# Tuning a minibinder against a nuclear transport factor 2 family protein

The surface this binder covered ran from the target's N-terminal helix across neighboring strands and loops. The target was a nuclear transport factor 2 family protein from Mesorhizobium, possibly one domain of it, and the binder had 72 residues.

Target sequence: MTKISKNYSDVAEMLGQYFDGLYNCDAPLLGHVFHPKAQLATVSEGNLATVDIPGWLEVVAKRESPASRKEARVDRILSIEFGSQNTASARVQCAIGPKLFTDFLSLVLLADGWKIMAKVYQFEPLD

Starting binder: QHHFTPENEEEAYRLMQKYFREFQERLYKRRLKAREKGMSPKETRRQIEKEKKEFKEFLKEFDKALEERGLV

Predicted starting complex, target first:
């Protein structure tokens, strides 16, 4: 497997775990794919909203999951771009309930795999 | 069968980006259609596995082309 094929395969595998974590509200799995120092950010009604990983995982652990609601899986990876052997970005989408989320993810490669370091996101109605 | 002739690493990345995106779009369309039409989980899994198999074959052809060009 070439370096390019391995890089795409490794990041795609981690993003699959990310989608699985969201679909199942699997806080341990999401805690594995996100670095503990990562940040989530969006703009809500013109205001910056941020949350750190420990705070976000507590919310996820209490949430009713798309899986428990029997929602069909709807997700995709729009792009993966590599800045180096240990830095990348990805743009992904997934549906949760009536919302289609688009995430801009900043990624780092550490000893135990690719980790999400930042998630800047927004949503629109799922058509 | 794909016939890839990348001349350098940048072109190889562009080819991978193109085919990876097309693969993801096919998965997305199948999942979205399954959601809209209430397709059985078994049929949805079969279609997804078919797409994954086709992408694995692309990866083999992509890797072979890069090796032939000394781009690995």
């Amino acid at each position: 497997m070439t370096k390019i094929s391995k890089n795409y395969s490794d990041v795609a595998e981690m993003l699959g775990q990310y989608f699985d974590g969201l679909y199942n509200c699997d806080a341990p799995l999401l805690g594995h794919v996100f670095h503990p120092k990562a940040q989530l950010a969006t703009v809500s009604e013109g205001n910056l909203a941020t949350v750190d990983i420990p705070g976000w995982l507590e919310v996820v652990a209490k949430r009713e999951s798309p899986a428990s609601r029997k929602e069909a899986r709807v997700d995709r990876i729009l792009s993966i771009e590599f800045g180096s052997q240990n830095t990348a970005s990805a743009r992904v989408q997934c549906a949760i309930g009536p919302k289609l989320f688009t995430d801009f993810l900043s990624l780092v490669l550490l000893a135990d795999g690719w980790k999400i370091m930042a998630k800047v996101y927004q949503f629109e109605p799922l058509d | 069968q794909h016939h890839f002739t990348p001349e350098n690493e940048e072109e190889a990345y562009r080819l991978m980006q193109k085919y990876f995106r097309e693969f993801q779009e096919r998965l997305y369309k199948r999942r979205l259609k399954a959601r809209e039409k209430g397709m059985s989980p078994k049929e949805t899994r079969r279609q997804i596995e078919k797409e994954k198999k086709e992408f694995k074959e692309f990866l083999k052809e992509f890797d072979k082309a890069l090796e032939e060009r000394g781009l690995v």

Structures came from computation, not experiment, as did every verdict on whether binding rose, fell or held. Each round made substitutions in the working design, the best binder so far.

## Round 1

The binder's methionine 16 went to isoleucine and aspartate 63 to glutamine. Met16, in the first helix, had rested against target Ile4, Ser5 and Tyr8; Asp63, in the second, had touched target Met1 and hydrogen-bonded to Thr2 and Ser5.

Predicted binding deteriorated sharply, and no reliable complex emerged. Branching at 16 or lost charge at 63 might have been responsible.

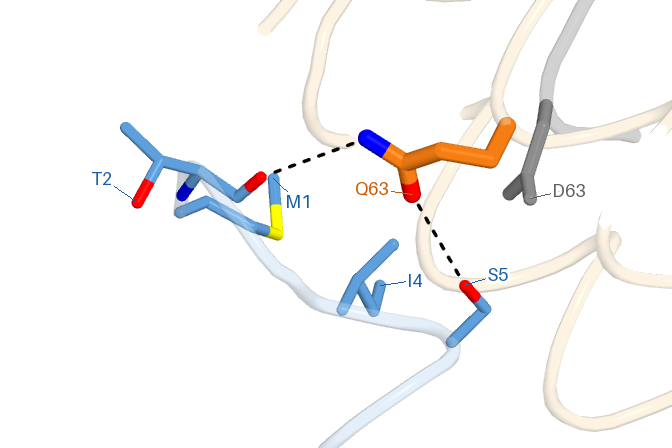
Aspartate 63 to glutamine beside target Met1, Thr2, Ile4 and Ser5, with the old side chain gray, the new orange and target residues blue. Here and below, any dashes link polar atoms that lie close in one sampled model; the discussion ignores those that don't recur across predictions.

## Round 2

Tyrosine 28 became alanine and arginine 35 glutamine, both in the binder's first helix. Tyr28 had covered target Val74 and Arg76, while Arg35 had reached Ala72, Val74 and Leu126.

This binder was predicted to stick far worse than the working design, and its placement was uncertain. Shortening both side chains plausibly left Val74 exposed.

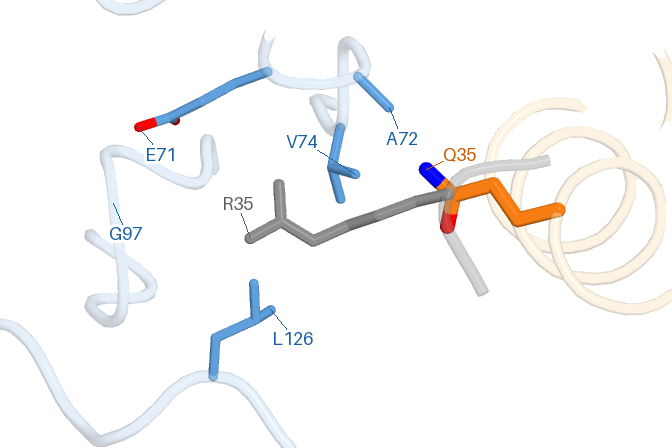
Arginine 35 to glutamine, overlaid on the earlier pose, near target Ala72, Val74 and Leu126.

## Round 3

In the same helix, glutamate 9 changed to isoleucine and phenylalanine 20 to tyrosine. Glu9 had formed a salt bridge with target Lys3, and Phe20 had nestled among target Tyr8, Ala12, Ile77 and Ile80.

The computed comparison went heavily against the variant, whose position remained unresolved. Isoleucine cannot form a salt bridge, and tyrosine's hydroxyl may have suited the greasy patch poorly.

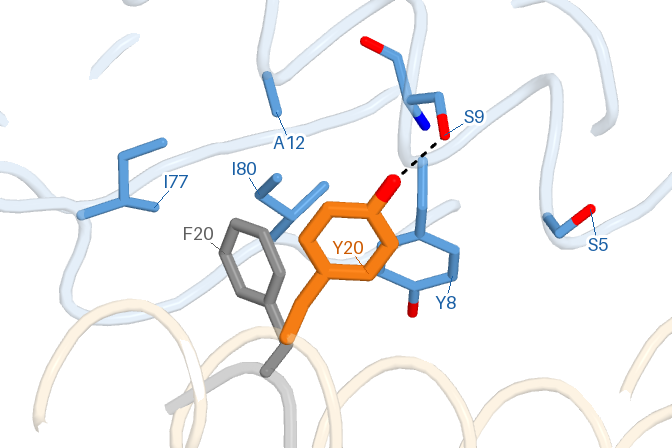
Phenylalanine 20 to tyrosine among target Tyr8, Ala12, Ile77 and Ile80.

## Round 4

Methionine 16, on the target's helix, went to valine, and arginine 31 to tryptophan. Arg31, in the binder's first helix, had paired with target Asp75 and leaned on Val74 and the like-charged Arg73.

Modelled binding fell steeply, leaving no trustworthy arrangement. Valine may have been too short, or tryptophan too bulky.

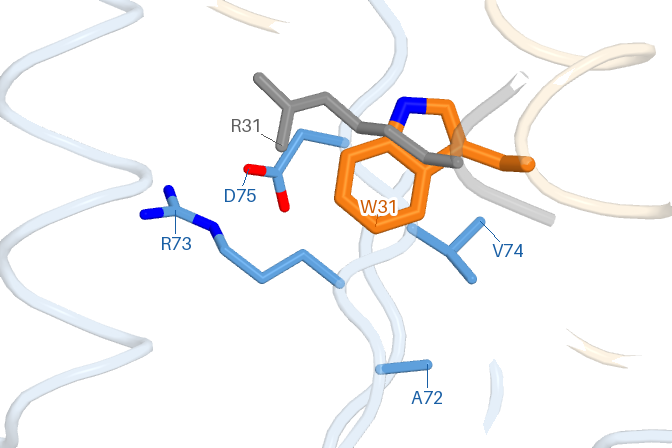
Arginine 31 to tryptophan near target Arg73, Val74 and Asp75.

## Round 5

Tyrosine 28, over target Val74 and Arg76, became histidine. Phenylalanine 62, touching target Ile4 from the second helix, became lysine.

The binder was expected to hold far less well and could not be placed dependably. Both substitutions traded hydrophobic surface for polarity, a possible explanation.

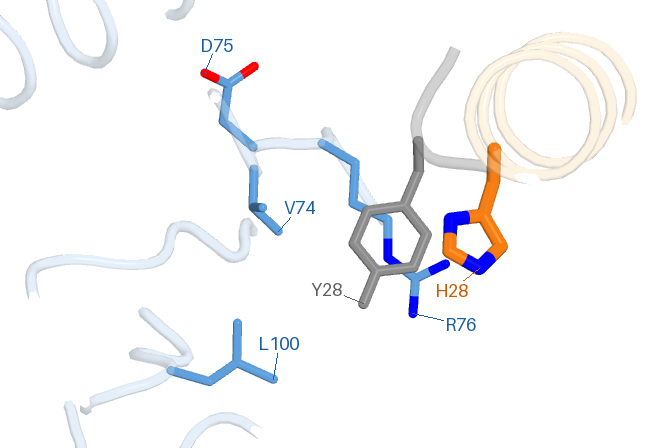
Tyrosine 28 to histidine beside target Val74, Asp75 and Arg76.

## Round 6

Methionine 16 went to tyrosine and glutamine 24 to valine. Met16 had met target Ile4, Ser5 and Tyr8; Gln24, midway along the first helix, had touched target Ile77 and hydrogen-bonded to its backbone.

Against the working design, the prediction was worse. Tyr16 kept only Tyr8, and Val24 touched Ile77 without the hydrogen bond. Either loss could have mattered.

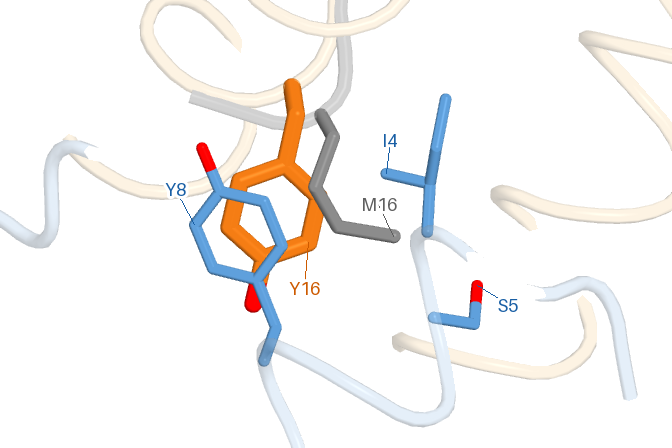
Methionine 16 to tyrosine near target Ile4, Ser5 and Tyr8.

## Round 7

Tyrosine 28 changed to lysine and aspartate 63 to asparagine, altering the ring over target Val74 and Arg76 and the hydrogen bonding to Thr2 and Ser5.

Predicted binding weakened greatly, with no credible complex. Lysine could have repelled Arg76, while asparagine lacked the charge that suits the start of a helix.

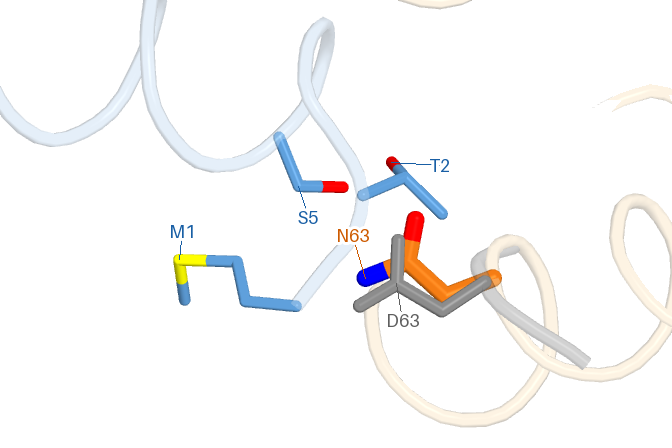
Aspartate 63 to asparagine, overlaid on the earlier pose, beside target Met1, Thr2 and Ser5.

## Round 8

Tyrosine 28, still over target Val74 and Arg76, became tryptophan. Serine 40, in a binder loop without lasting target contact, became aspartate.

This binder was predicted to stick better, and it became the working design. Trp28 kept both partners and added target Asp75 and Leu100, while Asp40 stayed clear. The broader ring was the likelier contributor, though it was not tested alone.

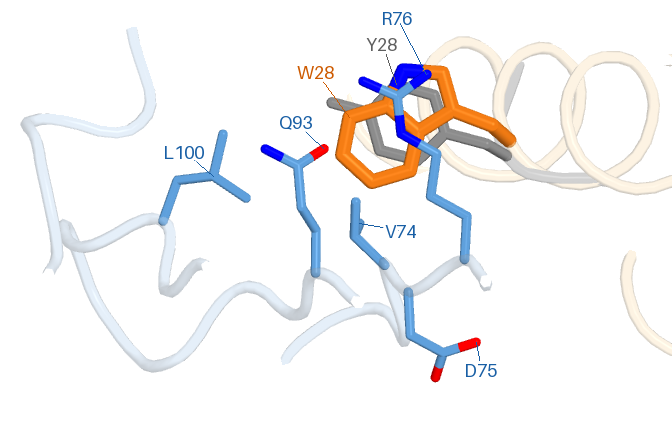
Tyrosine 28 to tryptophan among target Val74, Asp75, Arg76 and Leu100.

## Round 9

At the binder's ends, histidine 2 went to leucine and valine 72 to isoleucine. His2 had no regular partner, while Val72 had a backbone hydrogen bond with target Lys3.

The computed result was worse. Leu2 remained unengaged, and Ile72 merely grazed target Thr2. Losing the hydrogen bond may have contributed.

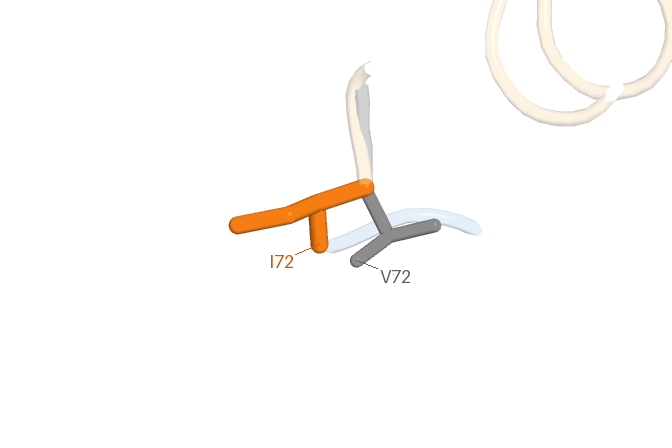
Valine 72 to isoleucine, with no target residue near enough to draw.

## Round 10

Phenylalanine 4, in the binder's opening loop without a consistent partner, became methionine. Arginine 31, against target Arg73 and Val74 and paired with Asp75, became glutamine.

Predicted binding improved, and both substitutions were carried forward. Met4 reached target Ile4; Gln31 kept Val74 and hydrogen-bonded to Asp75's backbone. The binder's Ile48 and Phe55 also engaged the target. Added packing or relief of repulsion from Arg73 could have explained the gain.

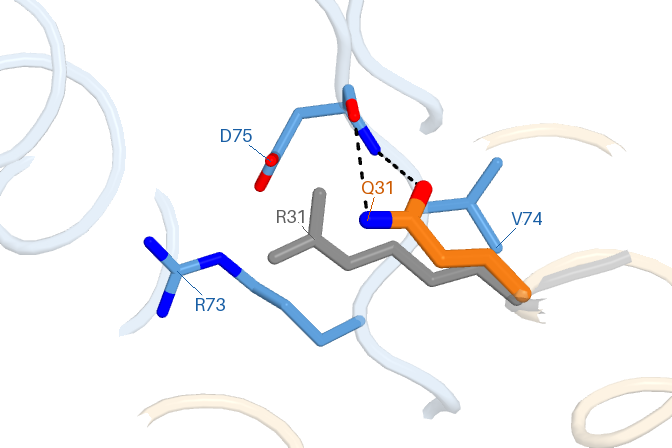
Arginine 31 to glutamine beside target Arg73, Val74 and Asp75.

## Round 11

In the second helix, proline 41 changed to valine and aspartate 63 to glutamate. Asp63 had held target Met1, Thr2 and Ser5.

The variant was expected to stick worse than the working design. Val41 brushed target Ala67, and Glu63 preserved aspartate's contacts, but the binder's Leu59 left target Ser9. The cause was unclear.

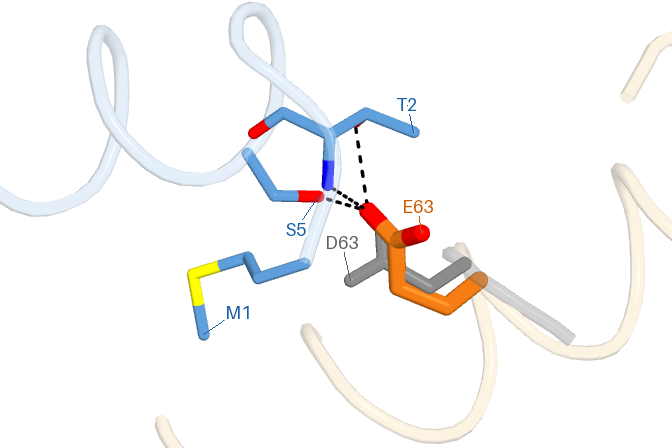
Aspartate 63 to glutamate near target Met1, Thr2 and Ser5.

## Round 12

Aspartate 63 again went to glutamate, now with threonine 44 to serine. Thr44, in the second helix, had skimmed target Tyr23 and Arg73.

The prediction came out worse. Ser44 remained peripheral and Glu63 kept its hydrogen bonds, but binder Leu59 lost target Ser9 and binder Tyr13 lost target Phe82. That suggested a subtle shift in fit.

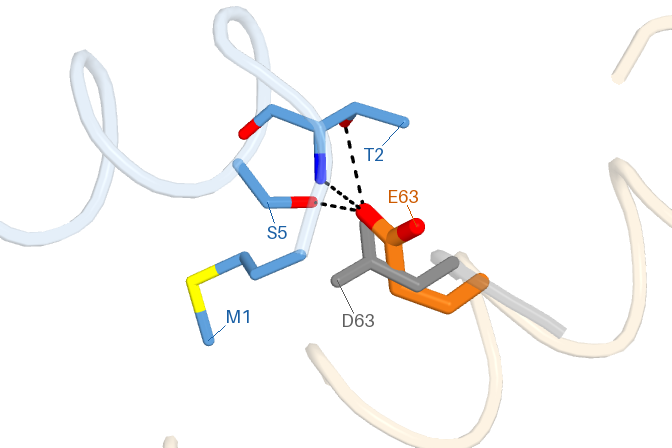
Aspartate 63 to glutamate with target Met1, Thr2 and Ser5.

## Round 13

Glutamine 24, hydrogen-bonded to target Ile77, became methionine. Tryptophan 28, spanning target Val74, Asp75, Arg76, Gln93 and Leu100, became phenylalanine.

Modelled binding deteriorated. Met24 touched Ile77 without hydrogen bonding, and Phe28 reached only Val74 and Arg76. This fitted a preference for an amide at 24 and a large ring at 28, without separating them.

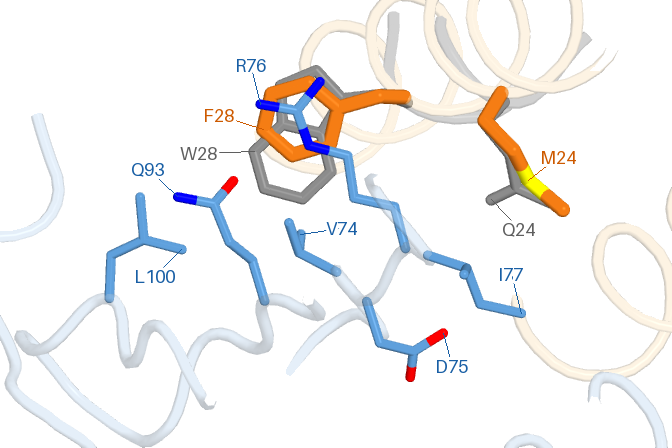
Tryptophan 28 to phenylalanine and glutamine 24 to methionine near target Val74, Arg76, Ile77 and Leu100.

## Round 14

Glutamine 31, touching target Val74 and bonded to Asp75's backbone, went to alanine, alongside aspartate 63 to glutamate at target Thr2 and Ser5.

This binder was predicted to stick about as well as the working design, which stayed. Ala31 retained only Val74, so the hydrogen bond seemed dispensable. Glu63 kept its contacts and appeared tolerable here, although binder Leu59 again lost target Ser9.

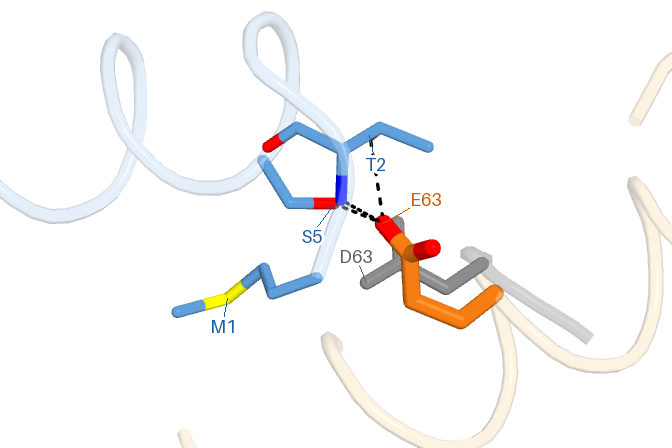
Aspartate 63 to glutamate alongside target Met1, Thr2 and Ser5.

## Round 15

Tyrosine 13 became leucine and leucine 59 methionine. From the first helix, Tyr13 had contacted target Ile4, Tyr8 and Phe82 and hydrogen-bonded to Asn7; from the second, Leu59 had met Ser5 and Ser9.

The computed comparison was roughly a tie, and neither substitution was kept. Leu13 scarcely reached Ile4 and Tyr8, while Met59 added Tyr8. That gain and others, including a salt bridge from binder Lys52 to target Asp20, may have offset the losses.

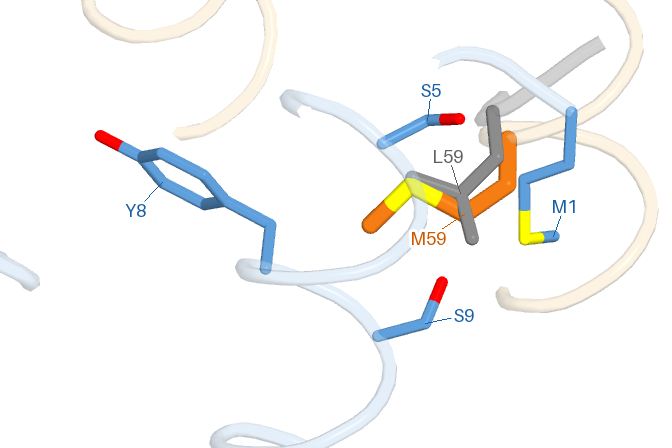
Leucine 59 to methionine near target Ser5, Tyr8 and Ser9.

## Round 16

In the second helix, isoleucine 48 changed to phenylalanine and leucine 66 to methionine. Ile48 had lain against target Arg73, and Leu66 had grazed Thr2.

Predicted binding declined. Phe48 still met Arg73, and Met66 drifted from the target. These small contact changes did not explain the result.

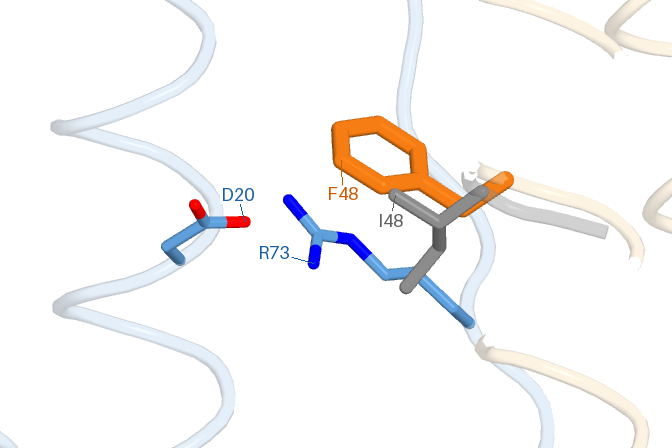
Isoleucine 48 to phenylalanine near target Asp20 and Arg73.

## Round 17

Threonine 44, faintly touching target Tyr23 and Arg73, became valine. Valine 72, now just brushing target Thr2, became isoleucine.

The variant was expected to hold about equally well and was not adopted. Val44 settled against Tyr23, and Ile72 remained marginal. Extra contact at this edge apparently added little.

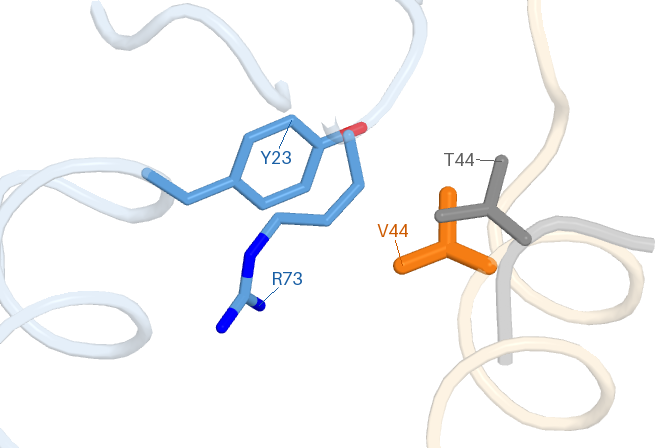
Threonine 44 to valine beside target Tyr23 and Arg73.

## Round 18

Phenylalanine 20 went to valine, as did glutamate 25. Phe20 had bridged target Tyr8, Ile77 and Ile80, while Glu25, in the same helix, had only skimmed Arg76.

The prediction was far worse. Val20 kept only Tyr8, Val25 remained marginal, and binder Trp28 lost target Asp75. An underfilled hydrophobic patch was the likeliest reason, though two valines could also have destabilized the helix.

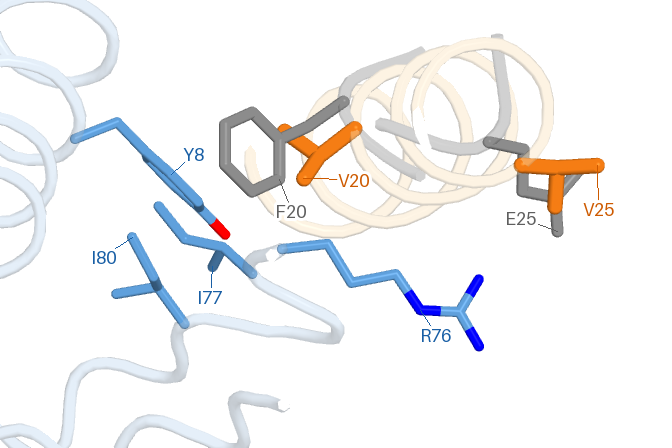
Phenylalanine 20 to valine and glutamate 25 to valine near target Tyr8, Arg76, Ile77 and Ile80.

## What the predictions favor

The best design came from round 10, combining phenylalanine 4 to methionine, tyrosine 28 to tryptophan, arginine 31 to glutamine and serine 40 to aspartate. Its predicted binding was far better than the start's, with a confidently modelled interface.

Final binder: QHHMTPENEEEAYRLMQKYFREFQERLWKRQLKAREKGMDPKETRRQIEKEKKEFKEFLKEFDKALEERGLV

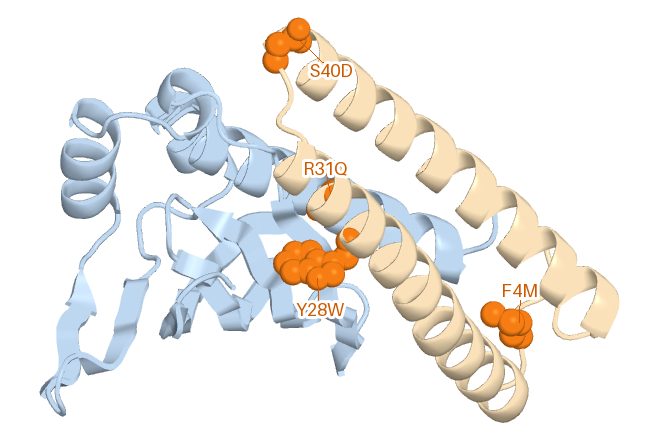
The final complex, with the target pale blue, the binder pale orange and changed side chains as orange spheres.

Because substitutions came in pairs, each preference was an inference. The predictions favored hydrophobic cover for the target's Ile4 and Tyr8 from binder Met4, Met16 and Phe62, with Phe20 bridging to target Ile77 and Ile80. Over target Val74, Arg76 and Leu100, they favored a broad tryptophan at binder position 28.

Polar anchors completed the binder's grip: Glu9 for target Lys3, Gln24 for Ile77's backbone, Arg35 for Asp127 and an acid at 63 for Thr2 and Ser5. Position 31 did well with a modest, neutral side chain.

The predictions argued against branched or aromatic replacements for the binder's Met16, shrinking Phe20 or giving it a hydroxyl, smaller or charged residues at 28, hydrophobic replacements for Gln24, and neutralizing Asp63.